# Binder notes: a helical minibinder on a ParE-like toxin

## The surface being covered

The binder lies across a strongly basic face of the target. Arginines and lysines on neighbouring strands form its centre, with a small greasy patch of isoleucine, phenylalanine, glycine and proline beside them. A helix carrying more lysines borders one side, and a loop with an exposed phenylalanine and a glutamate borders another. The target is a bacterial ParE-like toxin domain, the toxin half of a toxin-antitoxin pair. All structures and binding outcomes on this page come from a structure prediction model; none has been measured.

Target, ParE-like toxin domain: MKVYETQKFRRLREKLKSNTEKDALKNAIVEVVKNPLAYKKLKGEFKDMRRYKYTIDGQERRLIFKIEGDILYLVSFGPREGIYK

Starting binder, 92 residues: GDEAVEEVIDEYVQEALEEAESEEDIYDFVYDLIFAAEELSEGSLKELKKFFKKAFGRAFAKYAPGKKKKIYIEIADRVVDDVIDWEEKLDN

The two are predicted to dock like this:
Amino acid sequence: MKVYETQKFRRLREKLKSNTEKDALKNAIVEVVKNPLAYKKLKGEFKDMRRYKYTIDGQERRLIFKIEGDILYLVSFGPREGIYK
Amino acid sequence: GDEAVEEVIDEYVQEALEEAESEEDIYDFVYDLIFAAEELSEGSLKELKKFFKKAFGRAFAKYAPGKKKKIYIEIADRVVDDVIDWEEKLDN
């Protein structure tokens, strides 16, 4: 499976300063590559996209990716702060 | 353009409202959309914040049940702030 990233993903990834954030993202990508079809699909016009949830010190993050044939596209990632538990 | 992305948000909000069982579900749907849709929109983080708040605000005002319009719009505003503010911190 070939792995590509969008311009947005690359810009966000390159701006990460914390080694904790960088390592967590790297591990998330590794997990998605292992079994990309295991993760929840998005809705609407984004039904070909999926999301993987991961945590950093108890704080949720999301990795959004898309599968087209034998290609995995890394679309975006970011926080989900627990405003509601 | 922005109008095409706004139409995508409109359709997504309709589907999300059909499936949402709680306010937590609205948070999840809005987070998922912003991360999926942000690549489709160009502009400064300030412009994107304004755009997403406006697009979600209009969509929830149009489709959410009357008693829930205000709270769902407030949820969308909070999520947009959370995501965009996080990205702004990365720029600094």
């Amino acid at each position: 499976m070939k792995v590509y990233e969008t311009q947005k993903f690359r810009r966000l990834r390159e701006k990460l300063k914390s080694n904790t954030e960088k390592d967590a993202l790297k591990n998330a990508i590794v997990e998605v590559v292992k079994n990309p079809l295991a993760y929840k699909k998005l809705k609407g016009e984004f039904k070909d996209m999926r999301r993987y949830k991961y945590t950093i010190d108890g704080q949720e993050r999301r990795l959004i990716f898309k599968i087209e044939g034998d290609i995995l596209y890394l679309v975006s990632f970011g926080p989900r702060e627990g405003i509601y538990k | 353009g922005d109008e095409a992305v706004e139409e995508v948000i409109d359709e997504y909000v309709q589907e999300a409202l059909e499936e949402a069982e709680s306010e937590e579900d609205i948070y999840d749907f809005v987070y998922d959309l912003i991360f999926a849709a942000e690549e489709l929109s160009e502009g400064s983080l300030k412009e994107l914040k304004k755009f997403f708040k406006k697009a979600f605000g209009r969509a929830f005002a149009k489709y959410a049940p009357g008693k829930k319009k205000k709270i769902y719009i407030e949820i969308a505003d909070r999520v947009v702030d959370d995501v965009i503010d996080w990205e702004e911190k990365l720029d600094n």

The starting binder is a helical bundle, and its helix 2 crosses the middle of the site. There, Asp28 and Asp32 face target Arg51 and Arg62, while Phe35 sits on target Ile64 and Phe77. Helix 1 reaches the loop at target Lys43 to Phe46. Helix 4 places Trp86 on target Phe77 to Pro79 and Leu90 against target Lys15. This design is the first baseline.

## Helix 2 beside target Arg80

The first variant has glutamine in place of Tyr27, on helix 2. It ranks level with the baseline in the model, which stays as it was. Tyr27 packs against target Ile83; Gln27 gives that up and hydrogen-bonds to target Arg80. The new polar contact probably makes up for the lost packing.

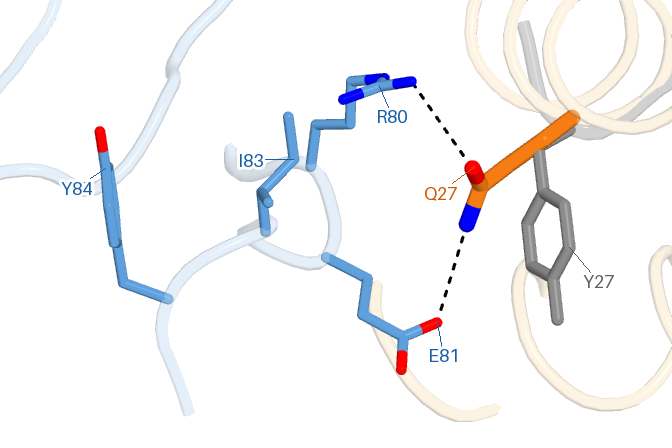
Glutamine (orange) in place of Tyr27 (gray), with target Arg80, Glu81, Ile83 and Tyr84 in blue. Here and below, any dashes link polar atoms that lie close in one sampled model; the text follows the consensus of the predictions, so the two can differ.

Next comes glutamine in place of Glu24, one turn earlier on the same helix. The variant is predicted to bind worse, so the baseline stands. Glu24 forms a salt bridge with target Arg80, whereas Gln24 has no reliably placed contact. Glutamine is close in size but uncharged, so the missing charge is the likely reason.

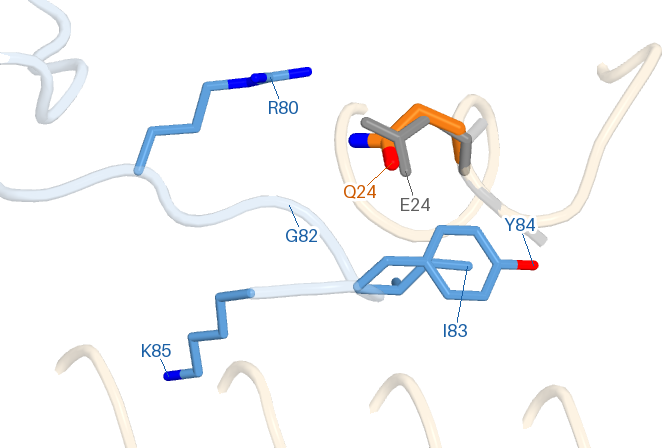
Glutamine in place of Glu24, near target Arg80, Gly82, Ile83, Tyr84 and Lys85.

Another variant makes three changes: aspartate in place of Tyr31, threonine in place of Asp82 and tyrosine in place of Trp86. It is less likely to bind, by the model, and is not kept. In the baseline, Tyr31 packs on target Arg62, Pro79 and Arg80, Asp82 touches target Glu81, and Trp86 covers target Phe77 to Pro79. None of the replacements is placed with confidence. Losing two large aromatic contacts may well matter, but the variant cannot say which change does the harm.

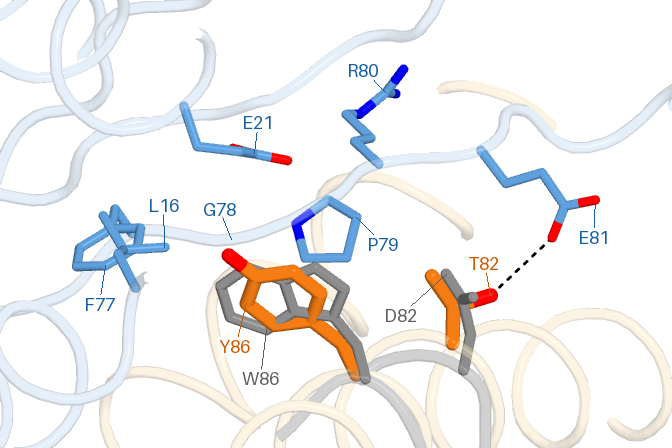
Tyrosine in place of Trp86 and threonine in place of Asp82, near target Leu16, Glu21, Phe77, Gly78, Pro79, Arg80 and Glu81.

The following variant combines valine in place of Asp28, glutamine in place of Glu39 and valine in place of Ile71. It ranks lower than the baseline, which is unchanged. Asp28 makes salt bridges with target Arg62 and Arg80; Val28 only grazes the basic residues there. Gln39 trades a contact with target Thr6 for one with Val75, and residue 71 has no steady target contact either way. An uncharged side chain among arginines is a plausible cause, though the three changes are not separated.

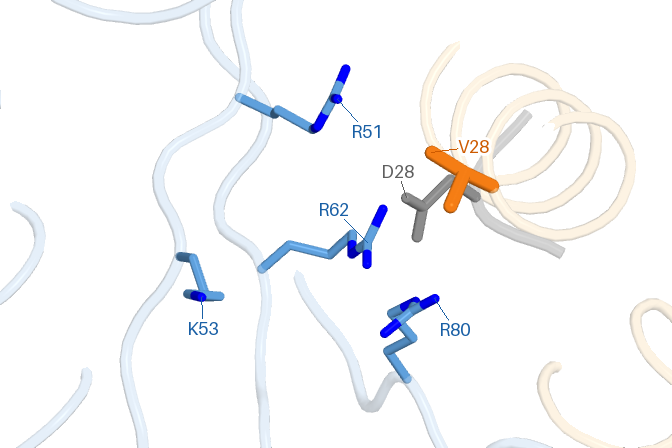
Valine in place of Asp28, near target Arg51, Lys53, Arg62 and Arg80.

## Leu90, then back to helix 2

This variant carries glutamate in place of Leu90, near the end of helix 4. It is predicted to destabilize the complex, and the baseline holds. Leu90 packs on target Lys15, and Glu90 has no steady contact at all. Opposite charges could in principle attract here, but the predicted pose shows no such pairing to replace the lost packing.

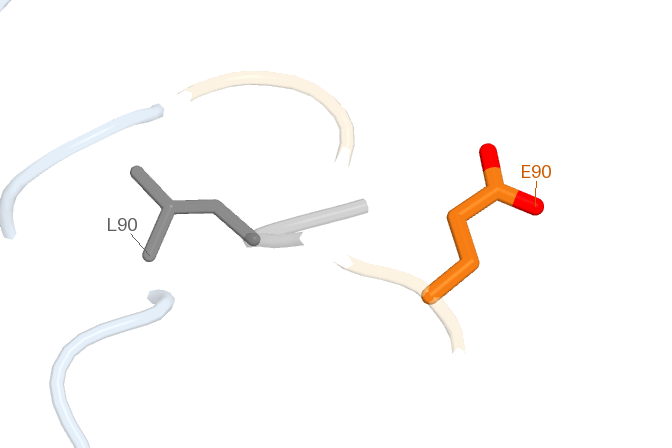
Glutamate in place of Leu90, with the old binder laid onto the new pose; no target residue is close enough to be drawn.

Three changes arrive together in the next variant: methionine in place of Glu24, phenylalanine in place of Tyr27 and leucine in place of Val83. The model ranks it about equal to the baseline, which is retained. The salt bridge from Glu24 to target Arg80 is gone, although the backbone of residue 24 now hydrogen-bonds to that arginine. Phe27 moves from target Ile83 to Gly82, and Leu83 gains contact with target Pro79. These gains may offset the lost charge, but the individual effects stay hidden.

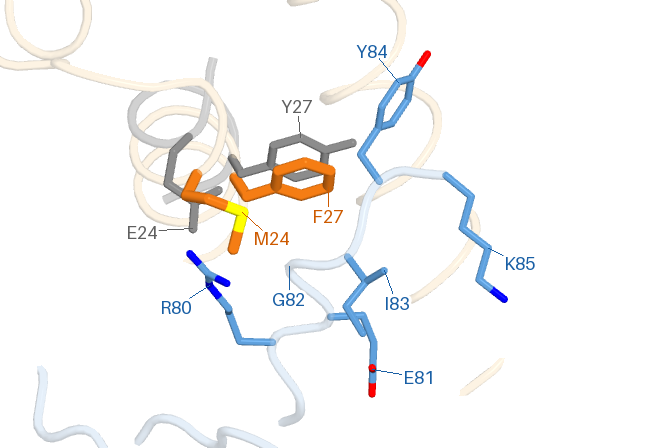
Methionine in place of Glu24 and phenylalanine in place of Tyr27, near target Arg80, Glu81, Gly82, Ile83, Tyr84 and Lys85.

Glutamine in place of Asp28 is tested alone. The variant is predicted to bind far worse, and the baseline stays. Asp28 has salt bridges with target Arg62 and Arg80, plus a backbone hydrogen bond to Arg62; no contact of Gln28 is modelled with confidence. Glutamine is polar but neutral, which suggests that polarity without negative charge is not enough here.

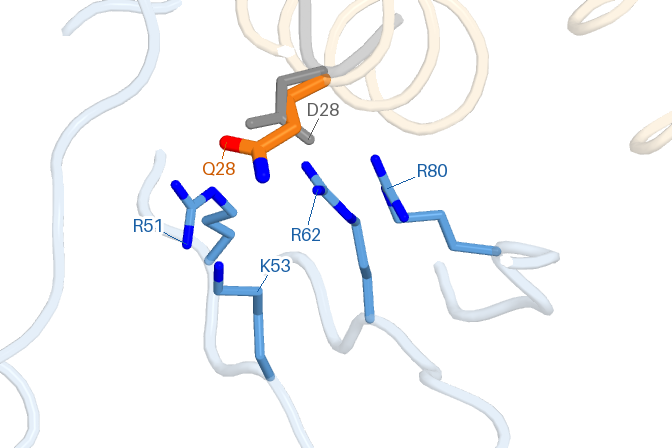
Glutamine in place of Asp28, near target Arg51, Lys53, Arg62 and Arg80.

## The middle of helix 2 and its neighbours

The next variant has tyrosine in place of Phe35, isoleucine in place of Glu38 and arginine in place of Lys50. Its predicted binding is much the same as the baseline's, and nothing is carried forward. Tyr35 keeps to the greasy patch, touching target Ser76, Phe77 and Gly78. Ile38 loses the salt bridge that Glu38 makes with target Lys8, keeping only a backbone hydrogen bond. Residue 50 has no steady target contact before or after. Gains and losses may cancel, but this variant cannot show it.

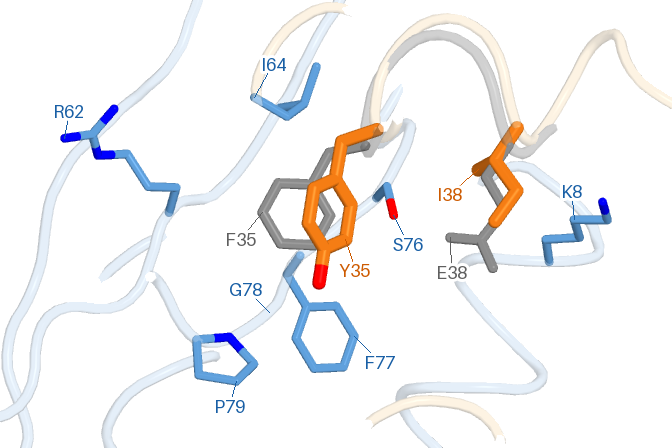
Tyrosine in place of Phe35 and isoleucine in place of Glu38, near target Lys8, Arg62, Ile64, Ser76, Phe77, Gly78 and Pro79.

Methionine in place of Phe29 makes a single-change variant. It neither gains nor loses rank in the model, and the baseline is kept. Phe29 packs on target Lys43, while Met29 has no steady contact. That contact therefore seems to contribute little to the predicted outcome.

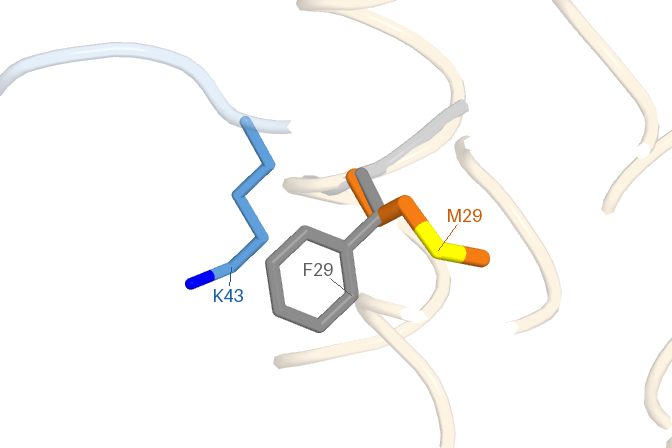
Methionine in place of Phe29, near target Lys43.

Now leucine stands in place of Val8, lysine in place of Glu24 and serine in place of Asn92. The variant ranks below the baseline, which remains. Leu8 still packs on target Glu45 and Phe46, and the backbone of residue 92 still hydrogen-bonds to target Lys17. Lys24, however, exchanges a salt bridge with target Arg80 for a like charge nearby. That repulsion is the likeliest reason, though the changes are not isolated.

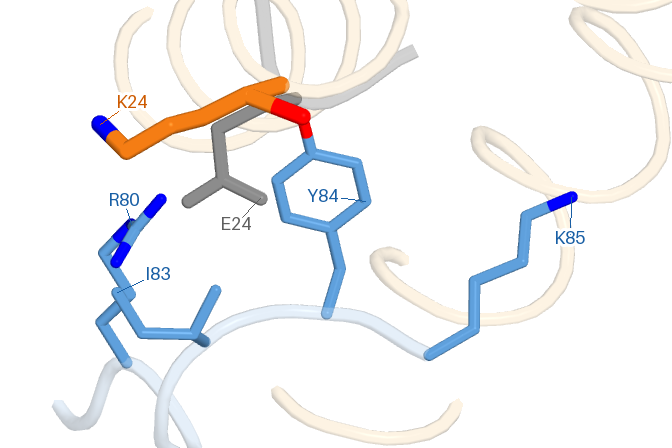
Lysine in place of Glu24, near target Arg80, Ile83, Tyr84 and Lys85.

Tyrosine in place of Phe35 returns as a lone change. This variant is predicted to bind better and becomes the new baseline, so Tyr35 is carried forward. The ring still packs on target Ile64, Phe77 and Gly78, and the side chain adds a hydrogen bond to the backbone of target Pro79. Tyrosine probably helps by keeping the aromatic contact while adding a polar one. Since the earlier variant with Tyr35 showed no gain, its companion changes may have offset the benefit.

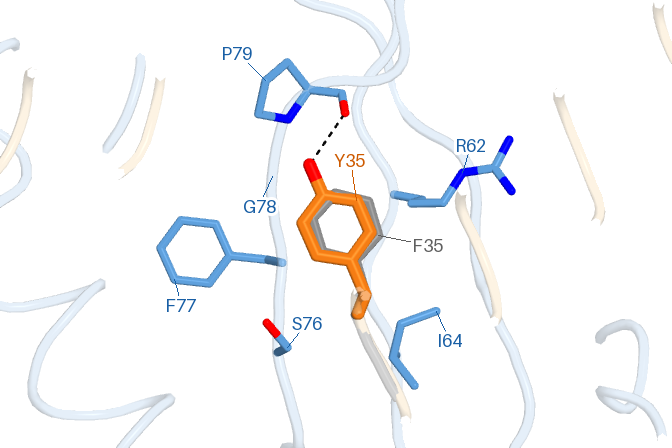
Tyrosine in place of Phe35, near target Arg62, Ile64, Ser76, Phe77, Gly78 and Pro79.

The next change is leucine in place of Glu38. By the model, the variant is less likely to bind than the Tyr35 baseline, which stays. The backbone hydrogen bond to target Lys8 survives, but the side chain no longer packs on that lysine. A neutral side chain also cannot offer the opposite charge, a reasonable explanation for the loss.

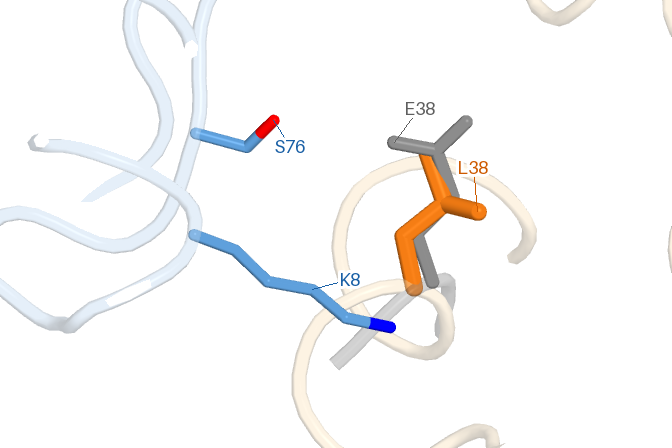
Leucine in place of Glu38, near target Lys8 and Ser76.

Phenylalanine in place of Ala36 follows. It ranks far lower, and the baseline is untouched. Both residues pack on target Phe46, so the contact itself is not missing. Val8, however, loses its contacts with target Glu45 and Phe46, which suggests that the larger side chain crowds a snug spot.

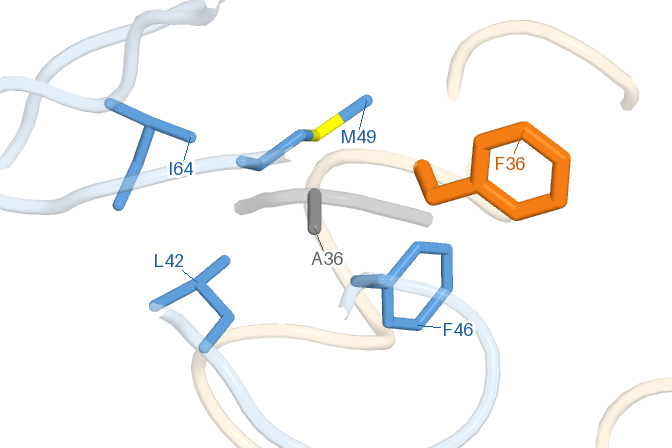
Phenylalanine in place of Ala36, near target Leu42, Phe46, Met49 and Ile64.

## Helix 3, helix 1 and the turn into helix 2

Aspartate in place of Leu48, on helix 3, gives a variant that the model cannot tell apart from the baseline, which is kept. Leu48 only grazes target Lys8, and Asp48 has no steady contact. With so little contact to lose, a small effect is unsurprising.

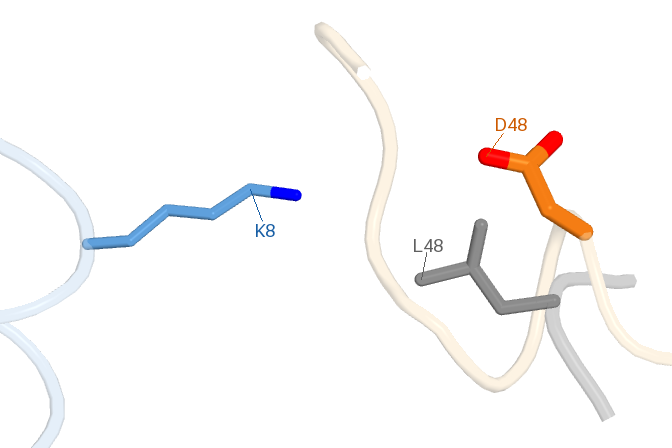
Aspartate in place of Leu48, near target Lys8.

The next variant changes three residues: lysine in place of Glu11, threonine in place of Ser22 and threonine in place of Glu23. It is predicted to stabilize the complex and becomes the baseline, with all three changes carried forward. Glu11 sits close to target Glu45, a like charge; Lys11 forms a salt bridge with it. Residues 22 and 23 have no steady target contact afterwards. The charge reversal is the clearest likely contributor, but it is not isolated.

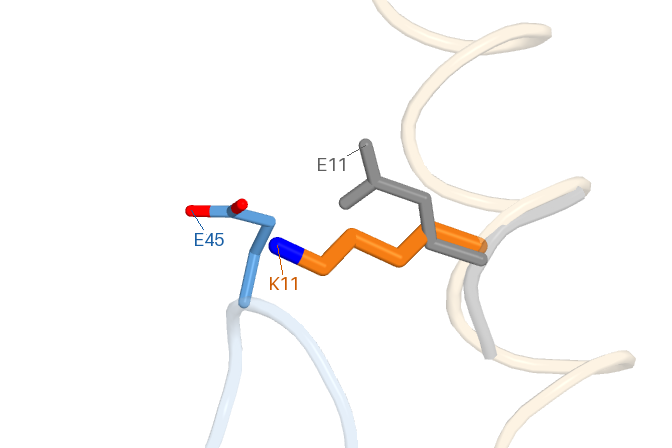
Lysine in place of Glu11, near target Glu45.

Serine in place of Thr23 is a small change. Even so, the variant ranks lower and the baseline stays. Neither residue touches the target steadily. Nearby, Asp28 loses its salt bridge with target Lys53 and Tyr31 its packing on Arg62, but the contacts do not show why so modest a change would cause this.

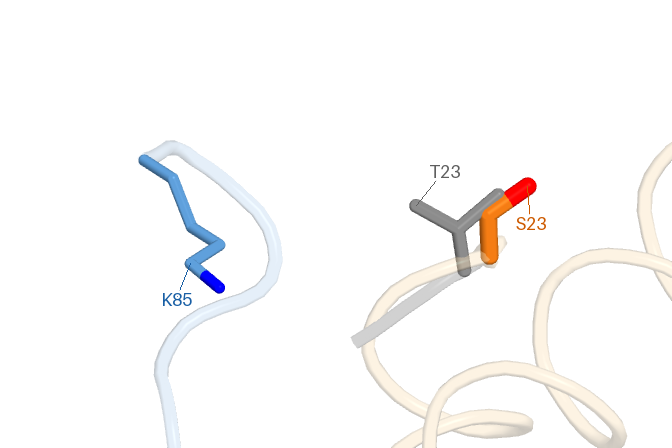
Serine in place of Thr23, near target Lys85.

## Asp28, Leu90 and the loop at Ser41

Here tyrosine takes the place of Asp28. The variant is predicted to bind far worse and is set aside. Asp28 now has salt bridges with target Arg51, Lys53, Arg62 and Arg80; Tyr28 only packs on Arg80. An aromatic contact with one arginine appears to be a poor exchange for a negative charge shared among several basic residues.

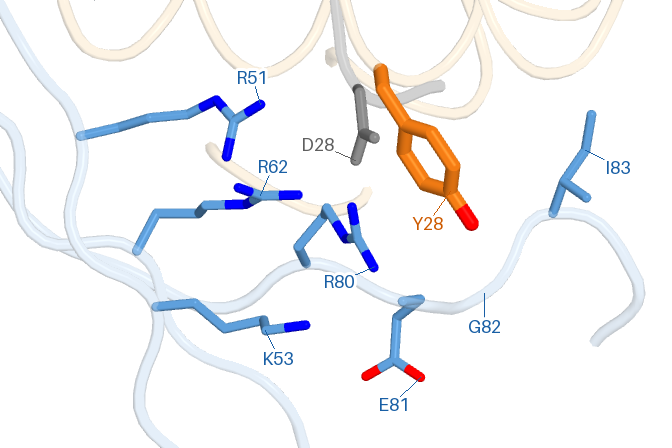
Tyrosine in place of Asp28, near target Arg51, Lys53, Arg62, Arg80, Glu81, Gly82 and Ile83.

Tyrosine in place of Leu90 is also tried alone. The model expects much weaker binding, and the baseline remains. Tyr90 actually gains contacts, packing on target Lys15 and Leu16, yet Asp91 loses its salt bridge with Lys15 and residue 92 its backbone hydrogen bond to Lys17. The bulkier side chain may disturb this end of the helix.

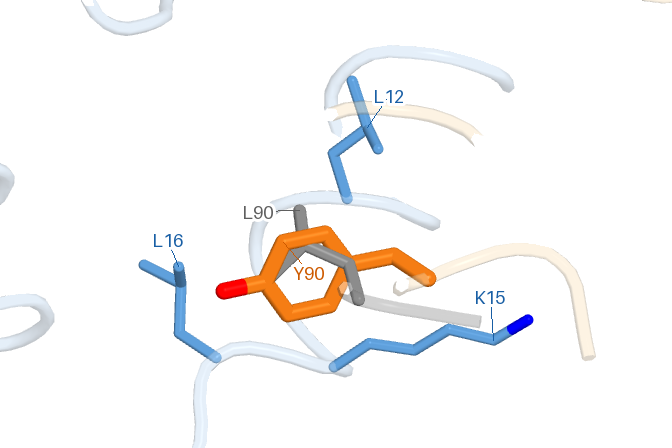
Tyrosine in place of Leu90, near target Leu12, Lys15 and Leu16.

Alanine in place of Ser41 alters the loop after helix 2. This variant is more likely to bind, by the model, and Ala41 joins the baseline. Ser41 has no steady target contact, and Ala41 barely reaches target Lys8. Glu39 gains a hydrogen bond to target Thr6 and packing on Val75, but the contacts do not explain how the change brings this about.

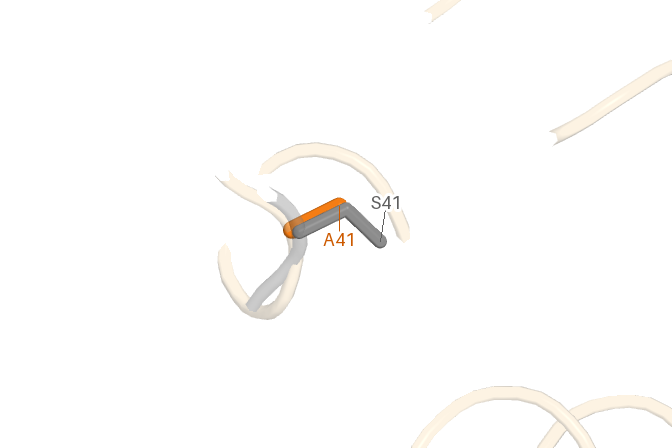
Alanine in place of Ser41; no target residue is close enough to be drawn.

## The resulting design

The best design is this last baseline, with Lys11, Thr22, Thr23, Tyr35 and Ala41 in place of the starting residues. It is predicted to bind far better than the starting binder, and its interface is modelled with confidence.

Final binder: GDEAVEEVIDKYVQEALEEAETTEDIYDFVYDLIYAAEELAEGSLKELKKFFKKAFGRAFAKYAPGKKKKIYIEIADRVVDDVIDWEEKLDN

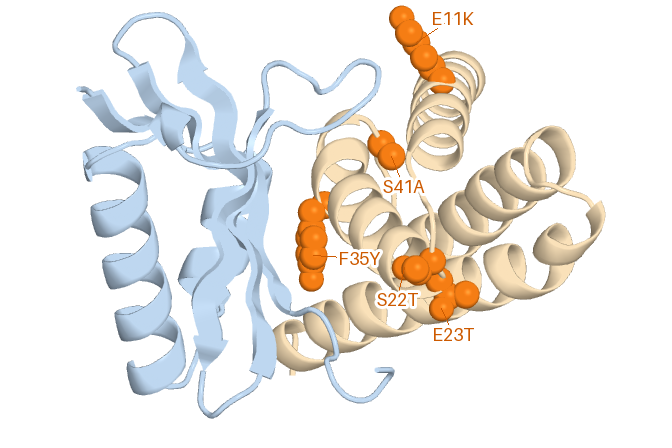
The whole final complex, target pale blue and binder pale orange, with side chains that differ from the start as orange spheres.

## What this target wants from a binder

The predictions favor negative charge against the basic centre. Position 28 is the clearest case: glutamine and tyrosine each cost a great deal alone, and valine fares badly in company. Asp32 makes similar salt bridges but is untested. At position 24, glutamate is preferred to glutamine; lysine also does poorly and methionine breaks even, both alongside other changes. Glutamate at 38 suits target Lys8 better than leucine does.

The greasy patch favors an aromatic side chain that can also hydrogen-bond, as Tyr35 does. Trp86 covers the same patch, though its value has been probed only together with other changes. Leucine is the best residue tried at 90, where both a charge and a larger ring are predicted to hurt. Position 36 favors something as small as alanine.

Near target Glu45 the preference turns around, and a positive residue such as Lys11 looks suitable, with the doubt that it arrived with two other changes. Positions 27 and 29 appear more tolerant. Away from direct contact, Thr23 and Ala41 are favored over serine for reasons the contacts leave open. Above all, the predictions advise against neutral or positive side chains facing the arginines, and against extra bulk where the fit is already close.